Antibody Fv variants against ferrous iron transport protein A

The target is ferrous iron transport protein A from Bacillota.

Target sequence: MSTQFLNTLRVGESGVVAHVAGERAMCRRLFDLGLVPGTTVTCTAVSPAGDPAAYLIRGAVIALRGRDAAGVRLAEEVWA

Starting Fv, with heavy (HC) and light (LC) chains each numbered sequentially: VH: QITLKESGPTLVKPTQTLTLTCTVSGFSLTDDNVHWIRQPPGKALEWLGVINYNGRVAYNAAFMSRLTITKDNSKNQVVLTMNNMDPVDTATYYCARSDSDVTALDYWGQGTLVTVSS VL: DIQMTQSPSSLSASVGDRVTITCKASQDILNVLAWYQQKPGKAPKLLIYDASSRFTGVPDRFSGSGYGTDFTFTISSLQPEDIATYFCQQYLMSPYTFGQGTKLEIK

A model of the two together, with the target as the first chain:
């Protein structure tokens, strides 16, 4: 199966965070938002240009840029 | 230096098709997105649609039956086609960029006024 | 569509005044809101994105705040070159929508 990243989720799809990669400061911000391995995330909206998108993370909805979401790898099982 | 410039006819008769070209410089159409926005005289801006870096399009549903956005990455050109023009479509038409960092409309062309009149 | 409603529609202020403009979205747009300046006969220029981030080259006197549906744009000390119309815009959902604008004049 192909590797899946947070920015590949379509509206209504969910996945589990497997790994967070990128700059140290960005990783820290993402961890503070609750994007840690084992967390379930759901895409709730995507901007018409494809960027930014909104994600439900531990009860809060936040917008992320595609480049930041691309640093979040998901477990292979993605569901709607 | 990032620039966008709209070109095309400034006068169109009702029912005719409008074709506008946005020529870009300072960035690649394979990296960033180009939007079309219009502003009727004295009125609010209206978003028409976007063509993204990988060629996917999204249109404002209010216009999608008569609107087509295409691009030629190698020519740095994005083309807006709008069918069945009406005097209410008289507006200044802009193209504008969005990227993966700022994601808002960060650079705009100067705009071109299109008048639709008998 | 998400309706963006600005207040006030116009305002006059003196050089050095603090100017505040508000924008209300008809639905939750998180922080996915931009502010633009448009001078007569010119294209809009981006000032603020993500509700509170200043775009490159934008003077510190311009600021924004808000989250969800209620947003504020502030010019801390008005300058003569700030005569313009100011628009908010949401870019979270299709179609992108703009506020009707606030025309700012100098007394």
């Amino acid at each position: 199966m192909s590797t899946q990243f947070l920015n590949t989720l379509r509206v209504g799809e969910s996945g589990v965070v497997a790994h967070v990669a990128g700059e140290r400061a960005m990783c820290r911000r993402l961890f503070d938002l609750g994007l840690v391995p084992g967390t379930t995330v759901t895409c709730t909206a995507v901007s018409p240009a494809g960027d930014p998108a909104a994600y439900l993370i531990r009860g809060a909805v936040i917008a992320l840029r595609g480049r930041d979401a691309a640093g979040v790898r998901l477990a292979e099982e993605v569901w709607a | 230096q990032i620039t966008l410039k709209e070109s095309g006819p400034t006068l169109v008769k009702p029912t005719q098709t409008l074709t506008l070209t946005c020529t870009v410089s300072g960035f690649s159409l394979t990296d960033d997105n180009v939007h079309w926005i219009r502003q009727p005289p004295g009125k609010a801006l209206e978003w028409l649609g976007v063509i993204n870096y990988n060629g996917r399009v999204a249109y404002n549903a209010a216009f999608m039956s008569r609107l087509t956005i295409t691009k030629d990455n190698s020519k740095n050109q994005v083309v807006l086609t709008m069918n069945n023009m009406d005097p209410v479509d008289t507006a200044t038409y802009y193209c504008a960029r969005s990227d993966s960092d700022v994601t808002a409309l960060d650079y705009w062309g100067q705009g071109t006024l299109v008048t639709v009149s008998s | 569509d998400i309706q963006m409603t600005q207040s006030p529609s116009s305002l006059s202020a003196s050089v050095g005044d603090r100017v505040t403009i508000t924008c209300k979205a008809s639905q939750d747009i998180l922080n996915v809101l931009a502010w633009y300046q448009q001078k007569p006969g010119k294209a809009p220029k981006l000032l603020i994105y993500d509700a509170s981030s200043r775009f490159t080259g934008v003077p510190d006197r311009f600021s924004g705040s808000g989250y969800g549906t209620d947003f504020t744009f502030t010019i801390s000390s008005l300058q003569p070159e700030d005569i313009a119309t100011y628009f908010c815009q949401q870019y979270l959902m299709s179609p992108y929508t703009f506020g009707q604008g606030t025309k700012l004049e100098i007394k």

All structures and outcomes here are computed predictions, not experimental measurements.

LC V32M vs. the starting design: predicted binding favors the start, which remains the incumbent, or best design so far. In CDR-L1, the valine rests against target P52. Methionine keeps that contact and also reaches target A63, so the loss may mean that a longer side chain crowds this spot.

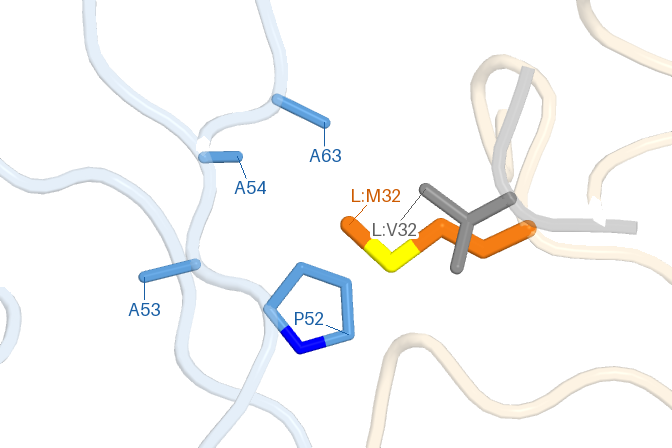
LC V32M beside target P52, A53, A54 and A63, with the old side chain in gray, the new one in orange and target residues in blue. Each close-up shows one of several predicted models, with close polar atoms joined by dashes; the description keeps to bonds found in a majority of the models.

With HC S100Y introduced, predicted affinity for the target falls. The CDR-H3 serine only grazes target D51, R65 and R67, whereas tyrosine lies against R67. Neighboring HC D101 stops packing against that arginine, and contact with target A49 passes from HC V50 to HC N52. The ring possibly disturbs the pairing of HC D101 with target R67.

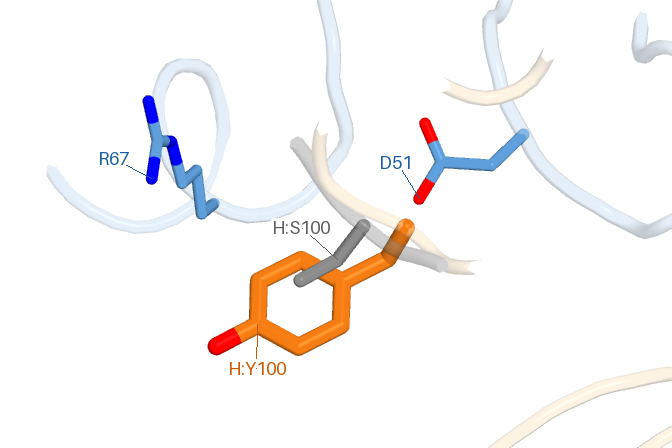
HC S100Y with target D51 and R67.

Once HC T103R is made, the modelled interaction is severely undermined. This CDR-H3 threonine sits against target loop residues D51 and P52. Arginine could in principle pair with the aspartate, but the variant cannot be placed reliably on the target. Its length, or its positive charge near target R65, may be the obstacle.

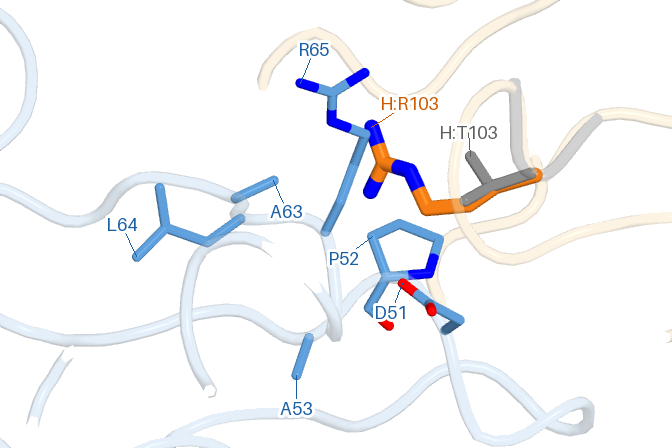
HC T103R laid onto the incumbent's pose, near target D51, P52 and R65.

Per the model, LC N31Y probably leaves affinity about where it is, and the incumbent stays. The CDR-L1 asparagine hardly meets target A63, while tyrosine packs against it and hydrogen-bonds to its backbone. HC S100 gains a backbone hydrogen bond to target R67, HC T103 reaches target R65, and HC N52 replaces HC V50 against target A49. These added contacts bring no clear benefit.

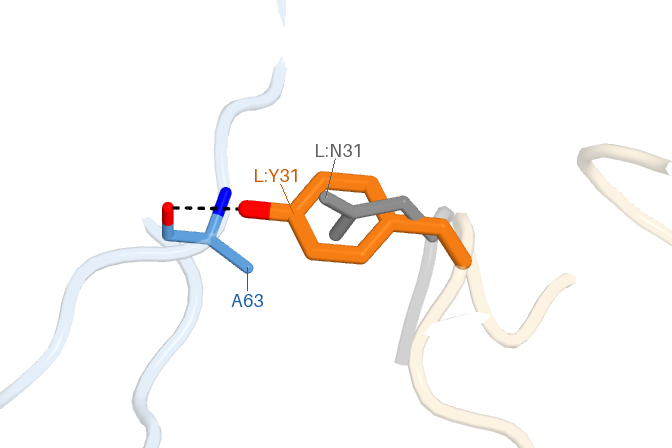
LC N31Y next to target A63.

LC V32F vs. the incumbent: a large advantage to the incumbent in predicted binding. Valine's contact with target P52 gives way to a complex with no dependable arrangement. Taken with the methionine result, this suggests limited room, which a rigid ring would handle worse than a flexible chain.

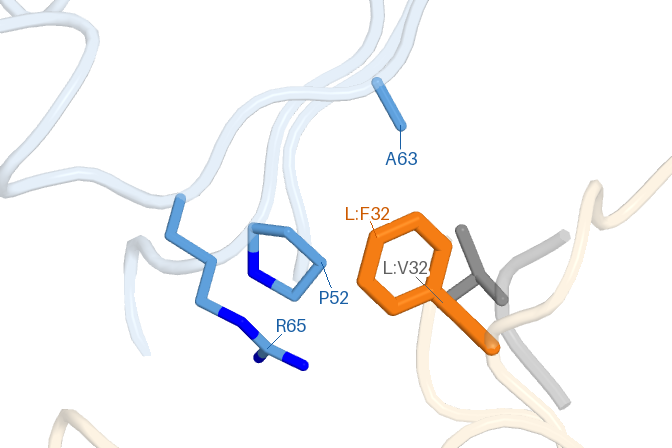
LC V32F with target P52, A63 and R65.

With LC S94F introduced, computed affinity drops sharply. The CDR-L3 serine lies against target P48, as do LC Y96 and HC W47, V50 and A58. The variant has no trustworthy pose to inspect. Aromatic rings often stack well on proline, but this proline is probably too closely surrounded to admit another.

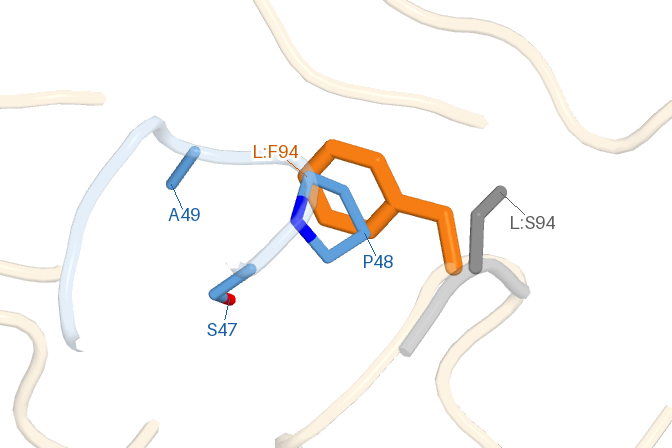
LC S94F superimposed on the incumbent's pose, with target S47, P48 and A49.

Once HC A58G is made, the predicted interaction is about as strong as in the incumbent, which is retained. Removing the CDR-H2 methyl group ends steady contact with target P48, and HC D101 loses its backbone hydrogen bond to target R65. Neither contact appears essential in this setting.

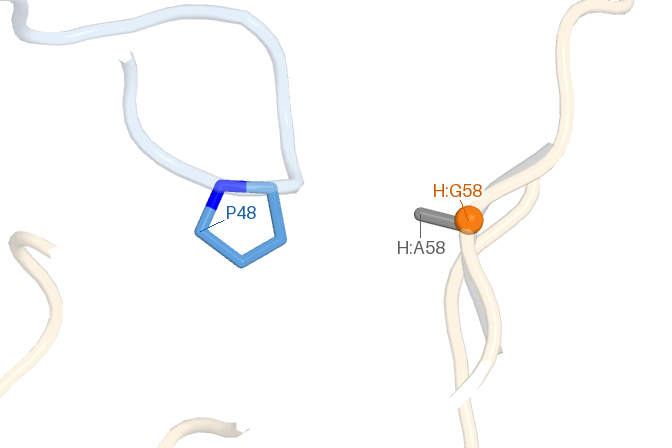
HC A58G beside target P48.

Per the model, LC S94D probably boosts affinity, and the variant becomes the incumbent. Aspartate lies against target P48 just as serine does, so the contacts do not explain the gain. A compact polar side chain may fit where phenylalanine does not, but no partner for the new charge is evident.

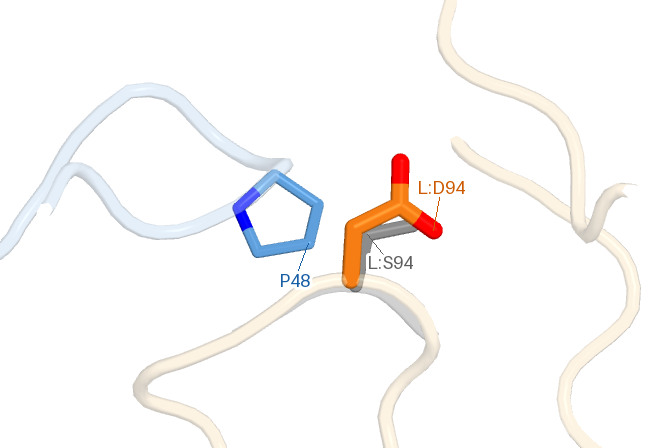
LC S94D beside target P48.

HC T103N vs. the incumbent: predicted binding favors the variant, so this substitution is carried forward with LC S94D. Asparagine keeps threonine's contacts with target D51 and P52, leaving the cause uncertain. Its small, neutral amide may suit this charged patch without the bulk of arginine.

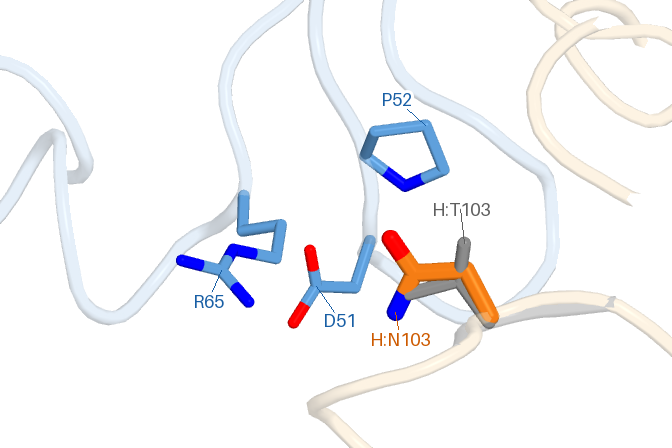
HC T103N with target D51, P52 and R65.

With HC D101W introduced, expected affinity falls steeply. In the incumbent, this CDR-H3 aspartate forms salt bridges with target R65 and R67. Tryptophan removes the charge and adds a large ring, and no reliable binding mode emerges. Losing the salt bridges is a likely cause, though bulk may contribute.

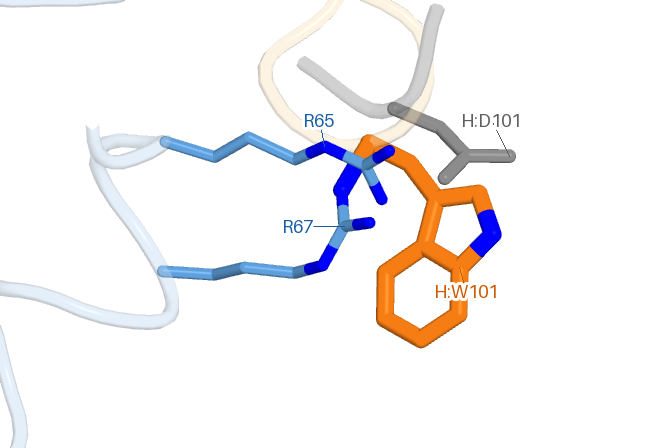
HC D101W with target R65 and R67.

Once HC S100K is made, modelled binding is roughly preserved, and the incumbent stands. Where serine makes only glancing contact, lysine lies along target R67, bringing like charges close. HC D101 loses its salt bridge to target R65, while HC N52 gains contact with target A49. Gains and losses may cancel, with flexible lysine perhaps easier to accommodate than tyrosine.

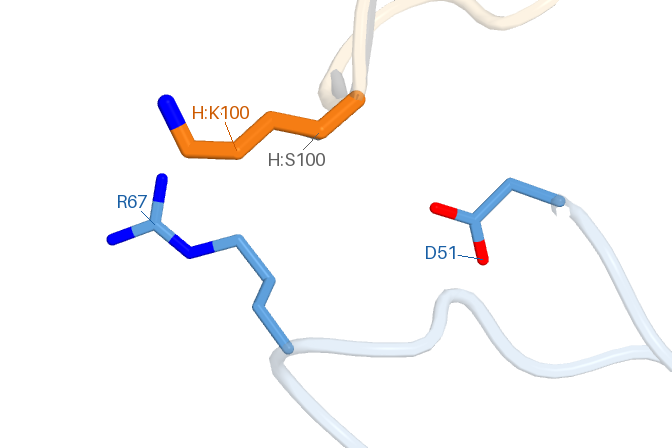
HC S100K near target D51 and R67.

Per the model, LC L30A probably raises affinity, and it joins the incumbent's substitutions. The CDR-L1 leucine spans target strand residues V61, I62 and A63, whereas alanine touches only V61. Elsewhere, HC N33 and HC N52 gain hydrogen bonds to the backbone of target A49 and P48, respectively. HC N52 also takes over packing against A49 from HC V50, and HC D101 loses its salt bridge to target R65. The smaller side chain may let the Fv settle more favorably against the target loop.

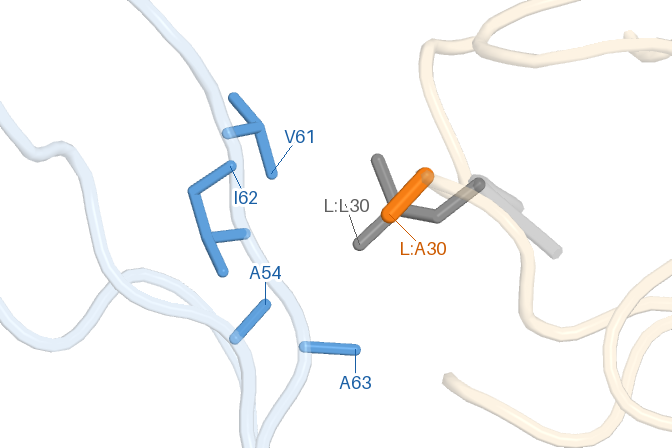
LC L30A with target A54, V61, I62 and A63.

HC V102Q vs. the incumbent: the incumbent is far ahead in predicted binding. Either residue at this CDR-H3 position makes a backbone hydrogen bond to target R65, and the losses appear elsewhere. HC S100 gives up its backbone hydrogen bond to target R67, LC A30 leaves target V61, and LC Y91 leaves target P52. The longer, polar glutamine may shift how both chains sit.

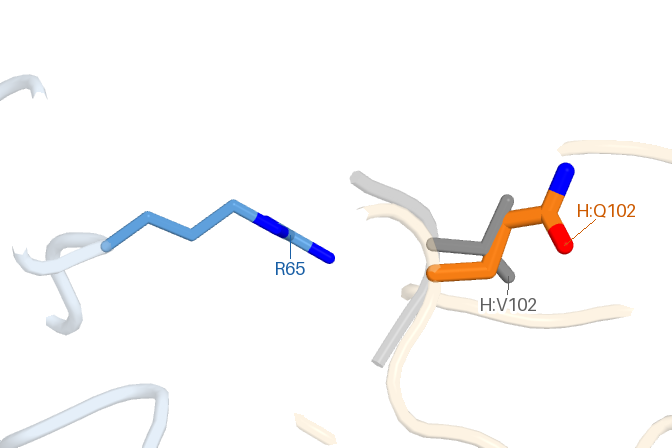
HC V102Q next to target R65.

With HC H35W introduced, modelled affinity declines greatly. The CDR-H1 histidine only brushes target A49, and with tryptophan the complex has no well-defined pose. This position usually points toward the junction of the two variable domains, so a larger ring could distort the surface that receives the target loop.

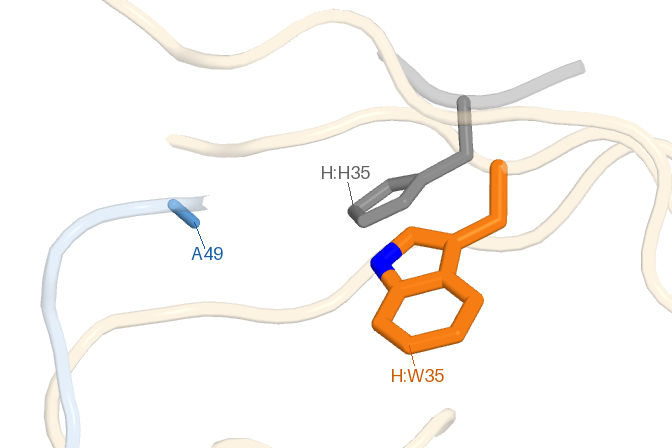
HC H35W near target A49.

Once LC N31D is made, the computed interaction is essentially unchanged, and the incumbent keeps its place. Aspartate, like asparagine, only skims target A63. Together with the tyrosine result, this suggests a peripheral position that tolerates changes in size and charge.

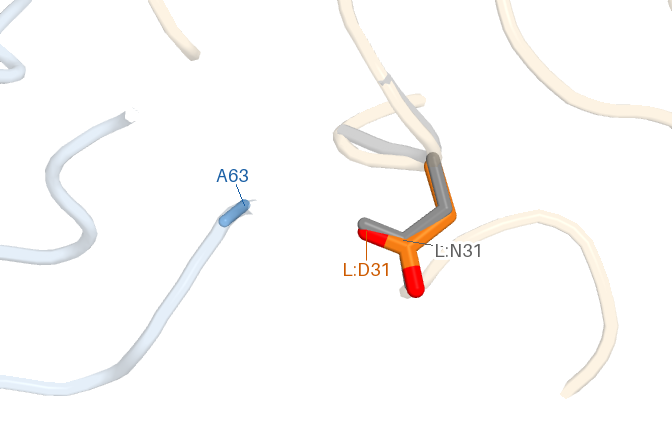
LC N31D beside target A63.

Per the model, LC V32T probably makes little difference to affinity, so valine is kept. Packing against target P52 loosens to light contact with P52 and A63. Threonine is close to valine in shape, and given the losses with methionine and phenylalanine, size seems to matter more here than a purely nonpolar surface.

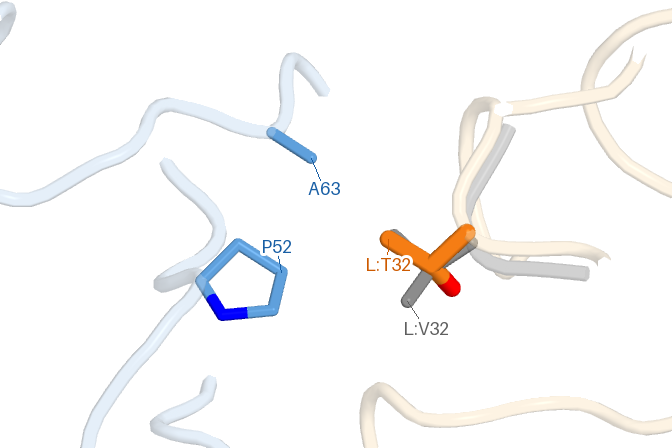
LC V32T with target P52 and A63.

The best design overall carries HC T103N, LC L30A and LC S94D. It ranks far above the start in predicted binding, and its interface is modelled with confidence.

Final Fv: VH: QITLKESGPTLVKPTQTLTLTCTVSGFSLTDDNVHWIRQPPGKALEWLGVINYNGRVAYNAAFMSRLTITKDNSKNQVVLTMNNMDPVDTATYYCARSDSDVNALDYWGQGTLVTVSS VL: DIQMTQSPSSLSASVGDRVTITCKASQDIANVLAWYQQKPGKAPKLLIYDASSRFTGVPDRFSGSGYGTDFTFTISSLQPEDIATYFCQQYLMDPYTFGQGTKLEIK

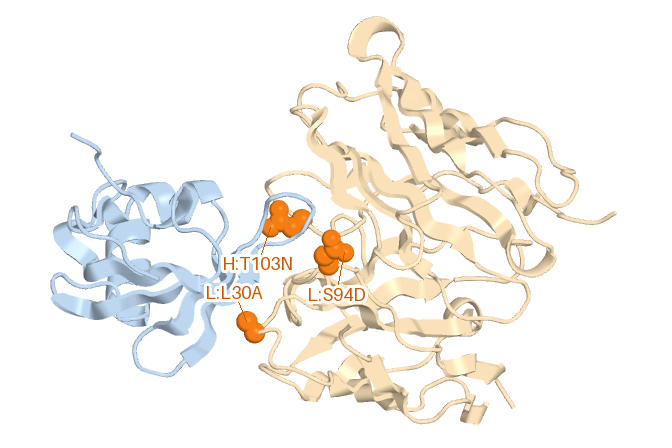
The whole final complex, with the target in pale blue, the binder in pale orange and side chains that differ from the start as orange spheres.

The predictions favor a binder that closely encloses the target loop from S47 to P52. Target P48 is surrounded by HC W47, V50 and A58 and by LC D94 and Y96. LC Y91, L92 and Y96 hydrogen-bond to target S47, the amides of HC N33 and N52 engage the loop backbone, and LC V32 and Y91 meet target P52. Around this loop, the preferred side chains are compact: aspartate at LC 94, asparagine at HC 103 and something valine-sized at LC 32. Along the target strand, LC Y67 hydrogen-bonds to the backbone of target V61, and alanine is favored over leucine at LC 30.

Target R65 and R67 are best met, in the models, by acidic and hydrogen-bonding partners. In the final design, HC D101 forms a salt bridge with R67 and LC D50 with R65, supported by the backbone of HC 100 to 102 and a hydrogen bond from HC N103 to R65. There is more latitude at LC 31, and HC 58 tolerates glycine.

The predictions argue against large aromatic replacements at LC 32, LC 94, HC 35, HC 100 and HC 101, and against methionine at LC 32, glutamine at HC 102 and arginine at HC 103. On this target they favor close fit and complementary charge over extra contact from a bigger side chain.